Scientist: A methionine sits on a strand of the target, just where the nanobody's CDR2 lands. The target is a NUDIX domain-containing protein from Streptococcus gallinaceus, and both chains are numbered sequentially, without antibody numbering.

The target sequence is MRATVIILDESERYAIAIGRMKNGRSYLVWPGGRIEEGETPEQAAVREIQEELAISLEMSSLEQLEATAEGMTFLAATKLQRQPLEIGGEERERMTEYNAYQPYWQELAHLDQVSIFPLISLERIKKK

The starting nanobody is EVQLVESGGGLVQAGGSLRLSCVASGIDFDLIFAAWYRQPPGNERDWVATILGRYTSYADSVKGRFTVSRDNAKNTLYLQMNSLEPEDTATYYCWDFSSAIWGQGTLVTVSS

The predicted pose of the binder on its target:
Amino acid sequence: MRATVIILDESERYAIAIGRMKNGRSYLVWPGGRIEEGETPEQAAVREIQEELAISLEMSSLEQLEATAEGMTFLAATKLQRQPLEIGGEERERMTEYNAYQPYWQELAHLDQVSIFPLISLERIKKK
Amino acid sequence: EVQLVESGGGLVQAGGSLRLSCVASGIDFDLIFAAWYRQPPGNERDWVATILGRYTSYADSVKGRFTVSRDNAKNTLYLQMNSLEPEDTATYYCWDFSSAIWGQGTLVTVSS
């Protein structure tokens, strides 16, 4: 089970996504990770965002967008200024040319031109 | 409005070198996650190289000959192409993952 968080910029035109490069191949994921034993999806969401992005979210700021058998996707009520994103310290130490990880701002208007996992529709993001 | 403009293409003899540029405008931050593709005449667009932050990856056919790099101050992505071969003849495109747009392309012709 995965907890995923959509974090918008102040204009709501961009969301934080994560580019991965593993064994010469690149792919895209939304921020988040595995829900650990004894964790709620909200707890996992806050923990993963802190670990991956060094961003502290309050659990009360998470709104549920979608729940499936595979996990839960949240929208953060907190919107951020669109600034260069940092990699969490622990993740930076593990990065190599064969296993790289980089947060970036993804424009939502052209979301159908990229595949970011887990898949979530722009309509669901925008109707909130 | 985000735009990508490639330049630096042209005619070059086999064994020669070219440096392609892709200048981004309308972007508020760096080309942190971007790629080069190429489309040989009459063929599909093929992946060439990717840059993700500080990390790069290359197609096997260009490893050791091509280098992708970025100049953040100029919002420019580069492709240094050395030891060019006739099969490198193609229109070269840059792609920005953040904006999900292509450039217009720049033609590279490698003569034997």

How do they meet?

Colleague: Every structure and ranking here is computed, and no affinity is measured. That methionine is target M21, touched by binder T50, L52 and S57. In CDR1, binder F33 lies against target G19, S26, L28 and Y104, while D28 forms a salt bridge with target R82. CDR3 hydrogen-bonds along the target strand from W105 to E107. Each variant is compared with the working design, the best so far.

Scientist: What does Y55K do in CDR2?

Colleague: It ranks worse. The tyrosine rests on target M95, E97 and A100. Lysine keeps the latter two and hydrogen-bonds to the backbone of target T96, but leaves M95. Binder F29 also loses its packing. The new bond apparently doesn't repay those losses.

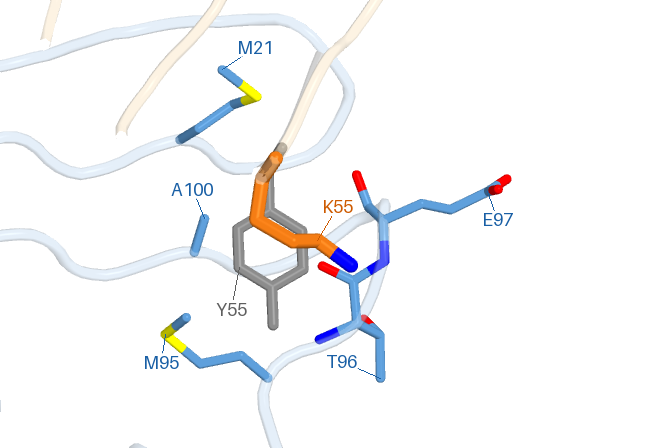
Y55K beside target M95, T96, E97 and A100, with the old side chain gray, the new one orange and target residues blue. Throughout, dashed lines are the polar contacts of just the one model drawn; a bond that most other predictions lack is treated as absent in the text.

Scientist: And T50S+T56D, in the same loop?

Colleague: That scores below the working design. Serine lacks threonine's methyl group, and position 50 goes from packing on target M21 to merely brushing it. Position 56 only grazes M21 either way. The lost packing may matter, but so may the added charge.

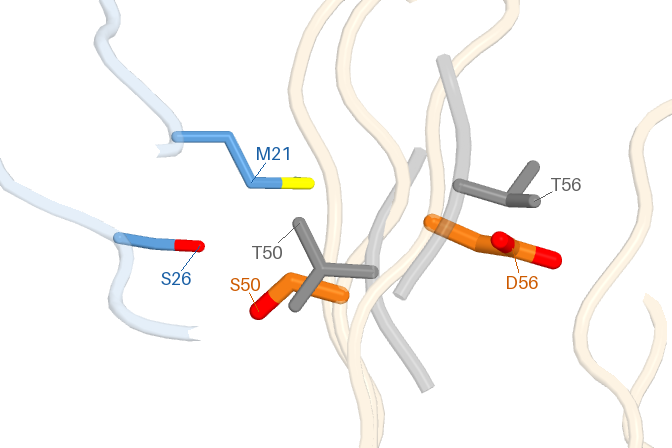
T50S+T56D near target M21 and S26.

Scientist: How about a larger side chain there, T50L?

Colleague: Predicted affinity falls sharply. No reliable binding arrangement emerges, so there are no new contacts to read. Threonine already reaches target M21, and I suspect there is too little room for leucine.

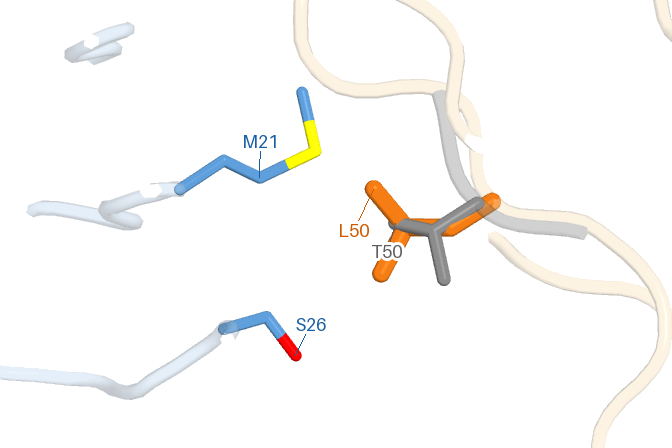
T50L near target M21 and S26.

Scientist: What happens with D28V+S57K?

Colleague: It ranks far worse, and the complex can't be modelled with confidence. Valine cannot make the aspartate's salt bridge to target R82. Lysine puts a long, charged chain where serine touches target M21 and hydrogen-bonds to the G24 backbone. Either replacement could be responsible.

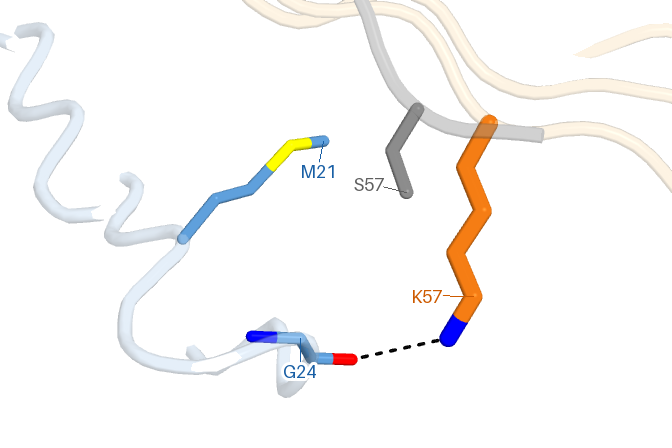
S57K near target M21 and G24.

Scientist: Where does I32N+W95H, in CDR1 and CDR3, come out?

Colleague: It is predicted to be neutral, so the starting sequence stays. Binder I32 packs against target Q102, and W95 against target V114, whereas neither replacement holds a steady contact. Meanwhile binder F97 gains target S26 and binder A100 gains target Q113. Those gains may compensate, or the original contacts may contribute little.

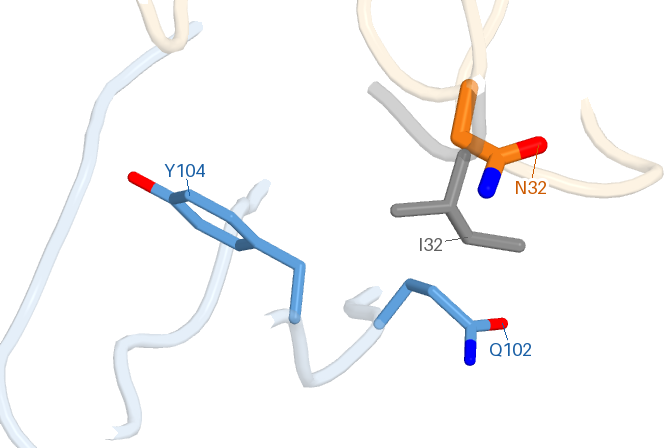
I32N near target Q102 and Y104.

Scientist: What about F29Y+I32V+L52I?

Colleague: This variant ranks worse. Position 29 trades target R82 and W105 for Y14. V32 still touches target Q102, and I52 keeps leucine's partners, target G19, R20, M21 and Q102. The move at 29 is the most visible difference, though nothing isolates it as the cause.

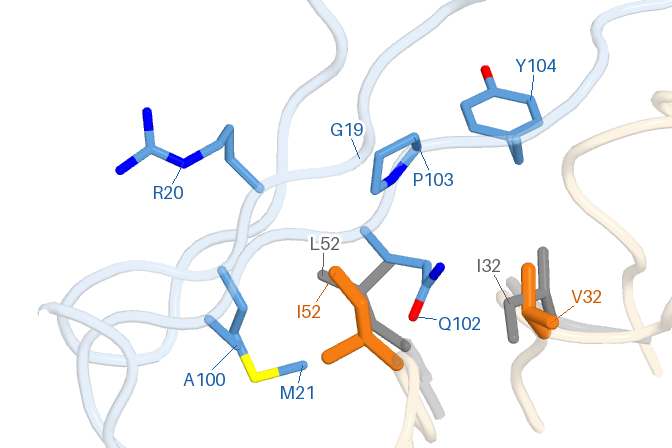
L52I and I32V near target G19, R20, M21 and Q102.

Scientist: How does F33V fare in CDR1?

Colleague: It scores above the starting sequence and becomes the working design. Valine gives up the ring's contacts with target G19, S26 and L28, keeps Y104 and adds Q102. Binder F97 also reaches target Y104, while F29 and T50 lose their packing. A smaller residue may let the loops settle differently, but the contacts don't clearly explain the gain.

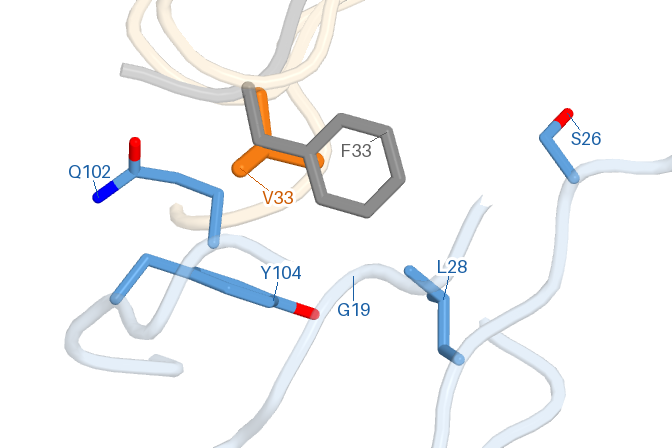
F33V among target G19, S26, L28, Q102 and Y104.

Scientist: With V33 in place, what does L52I+S98N do?

Colleague: It is predicted to be strongly deleterious. Yet I52 keeps target G19, R20 and M21 and adds S26 and Q102. In CDR3, N98 preserves serine's packing on target Y104 and its hydrogen bonds to W105, Q106 and E107. The contacts leave this drop unexplained.

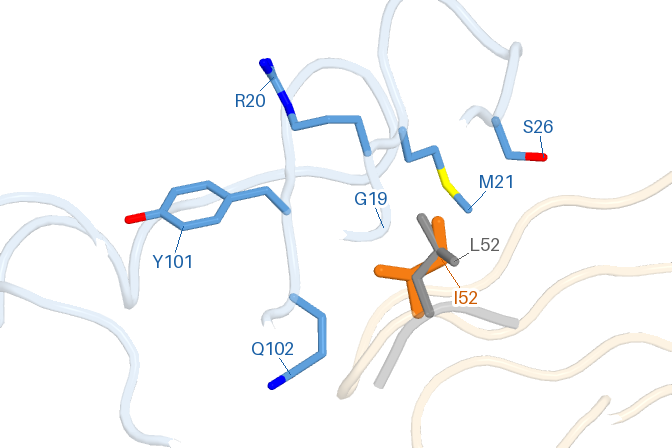
L52I near target G19, R20, M21, S26 and Q102.

Scientist: And T50N+F97Y+S98P?

Colleague: Predicted affinity falls. N50 gains a hydrogen bond to target S26, but Y97 loses phenylalanine's contact with target Y104 while keeping L28. Proline, which has neither a hydroxyl nor a backbone NH, drops the bond to the target's W105 backbone. The CDR3 losses plausibly outweigh the gain.

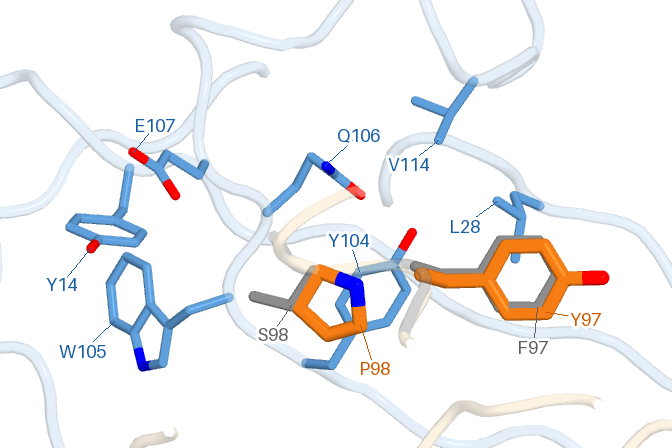
S98P and F97Y near target L28, Y104, W105, Q106 and E107.

Scientist: What comes of Y55V+A100G?

Colleague: It ranks about level and isn't carried forward. V55 keeps target T96, E97 and A100 but loses M95, and the new glycine in CDR3 lets go of target H110. The nanobody shifts, bringing its L52 onto target A100 and Y101 and pulling its V33 and F97 off target Y104. That looks like an even trade.

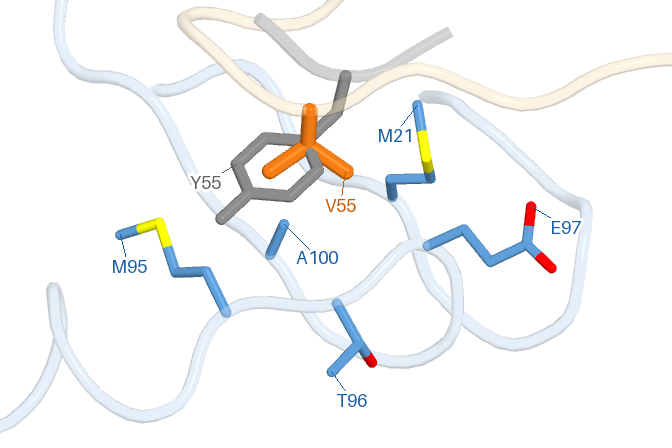
Y55V near target M95, T96, E97 and A100.

Scientist: Does F29S in CDR1 make a difference?

Colleague: It is predicted to be neutral, so F29 stays. In the working design that ring has no stable target contact, and serine has none either, which probably explains the tolerance. Elsewhere, binder D28 gains a hydrogen bond to target Y14 and some packing is rearranged.

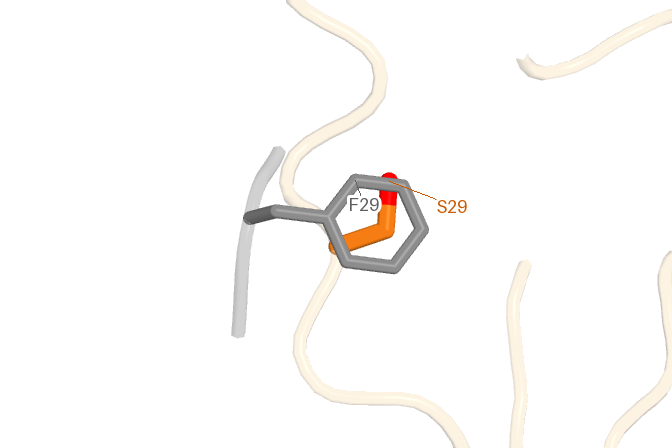
F29S, with the old binder laid onto the new pose and no target residue close enough to draw.

Scientist: How does S98T compare?

Colleague: It scores below the working design. Threonine retains the hydrogen bonds to target W105, Q106 and E107 but loses the packing on Y104. Its extra methyl may sit awkwardly where the binder's backbone runs so close to the target strand.

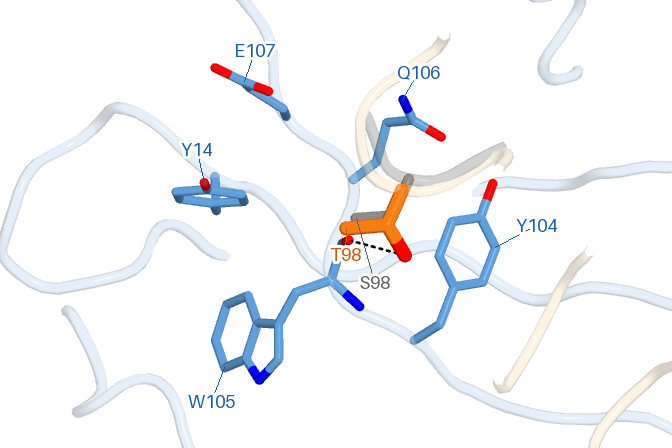
S98T beside target Y104, W105, Q106 and E107.

Scientist: What about I32T+S98K?

Colleague: It ranks far worse, with no trustworthy placement on the target. Threonine makes the residue facing target Q102 more polar, and lysine replaces the compact serine beside target Y104. I suspect the lysine, since S98T alone is deleterious and a polar residue at 32 is tolerated in I32N+W95H, but this pair can't establish that.

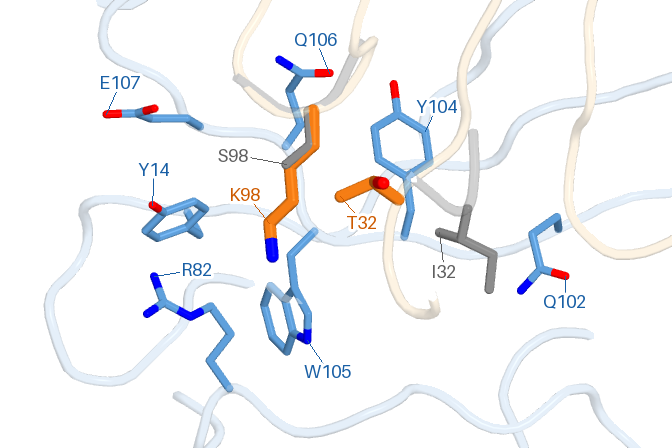
S98K and I32T, laid onto the earlier design's pose, near target Q102, Y104, W105, Q106 and E107.

Scientist: Back in CDR2, what does G53I do?

Colleague: Predicted affinity falls steeply. Glycine only skims target Q102, and with isoleucine the docking becomes too uncertain to interpret. A branched, nonpolar side chain may crowd that glutamine or strain the loop.

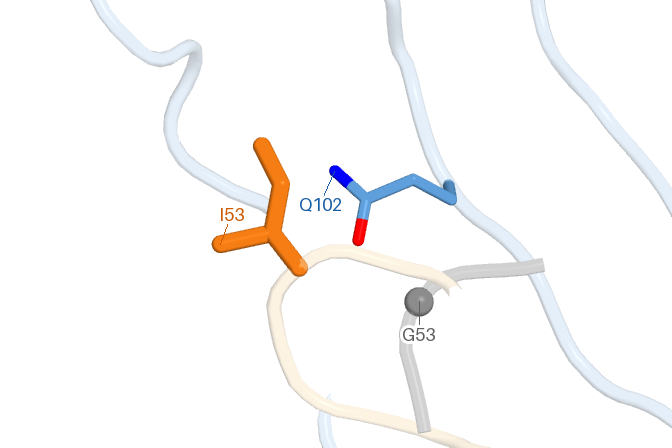
G53I near target Q102.

Scientist: And G53N+T56S+S99R?

Colleague: That is predicted to be beneficial, and all three replacements join V33 in the working design. N53 packs against target Q102 and hydrogen-bonds to it, as one amide readily does with another. S56 still just grazes target M21, and R99 only brushes target Y14, E107 and H110. Binder T50 also gains target S26. The asparagine is the likeliest contributor, though it isn't tested alone.

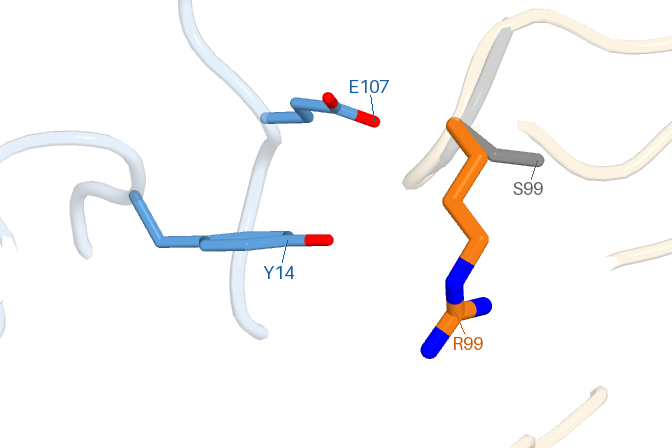
S99R near target Y14 and E107.

Scientist: From there, how does I32V+S56R+S57R fare?

Colleague: It scores far below the working design. V32 keeps target Q102, R56 hardly meets M21, and R57 retains M21 while adding packing and a hydrogen bond at target G24. Binder T50 loses target S26, which seems too little to explain the drop. Placing adjacent arginines near target R20 and R25 may carry an electrostatic cost.

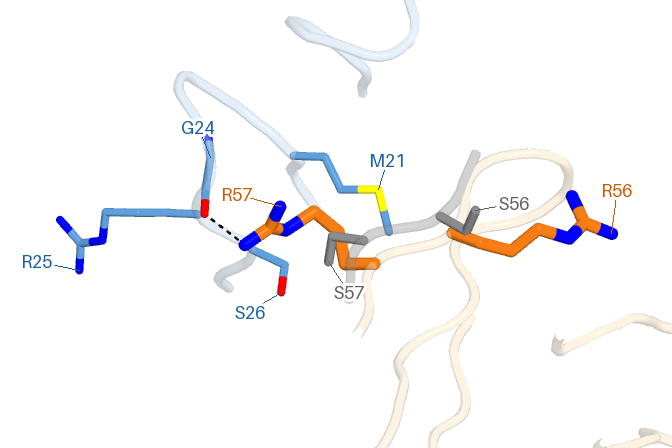
S57R and S56R near target M21, G24, R25 and S26.

Scientist: What does V33F+Y55V do?

Colleague: It ranks better and becomes the working design. The restored F33 leaves target Q102 and Y104 for G19, S26 and L28, while V55 keeps all of tyrosine's partners, target M95, T96, E97 and A100. The nanobody shifts, so its I32 reaches target Y104 and its L52 adds target A100 and Y101, although T50, S57 and F97 each give up some packing. Since F33V helps earlier and Y55V+A100G is neutral, these positions probably depend on their surroundings.

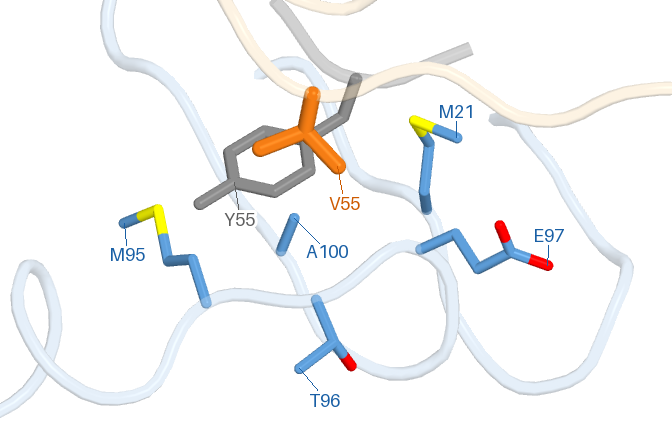
Y55V near target M21, M95, T96, E97 and A100.

Scientist: Which design is best overall?

Colleague: That one. It differs from the start by G53N+Y55V+T56S+S99R, ranks far better than the start, and has a confidently predicted interface.

Its sequence is EVQLVESGGGLVQAGGSLRLSCVASGIDFDLIFAAWYRQPPGNERDWVATILNRVSSYADSVKGRFTVSRDNAKNTLYLQMNSLEPEDTATYYCWDFSRAIWGQGTLVTVSS

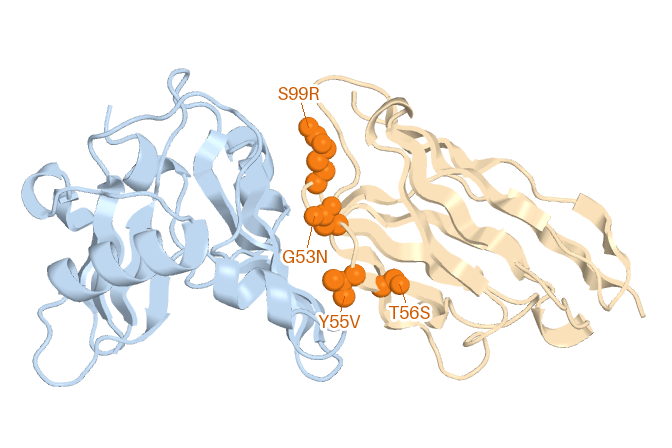
The whole final complex, with the target pale blue, the binder pale orange and side chains that differ from the start as orange spheres.

Scientist: So what does this target want from a binder?

Colleague: The predictions favor nonpolar packing across its strands, bordered by well-placed polar groups. Binder L52 covers target G19 to M21 and A100 to Q102, with binder F33 on target G19, S26 and L28, and binder I32 on target Q102 and Y104. Valine at 55 suits the target's M95 to A100 stretch in this setting, and position 33 can take valine or phenylalanine depending on context.

Among polar residues, the predictions favor asparagine at 53, facing target Q102, and serine at 98, against target Y104 and Q106. Every variant replacing that serine ranks worse. In the final model, binder D28 and R99 form salt bridges with target R82 and E107, though neither is tested alone.

They disfavor leucine at 50, isoleucine at 53 and lysine at 55. Isoleucine at 52 and long positive side chains at 57 also look risky, but appear only in combinations. Keep threonine at 50 and a small residue at 57, and don't assume that an extra contact raises predicted affinity.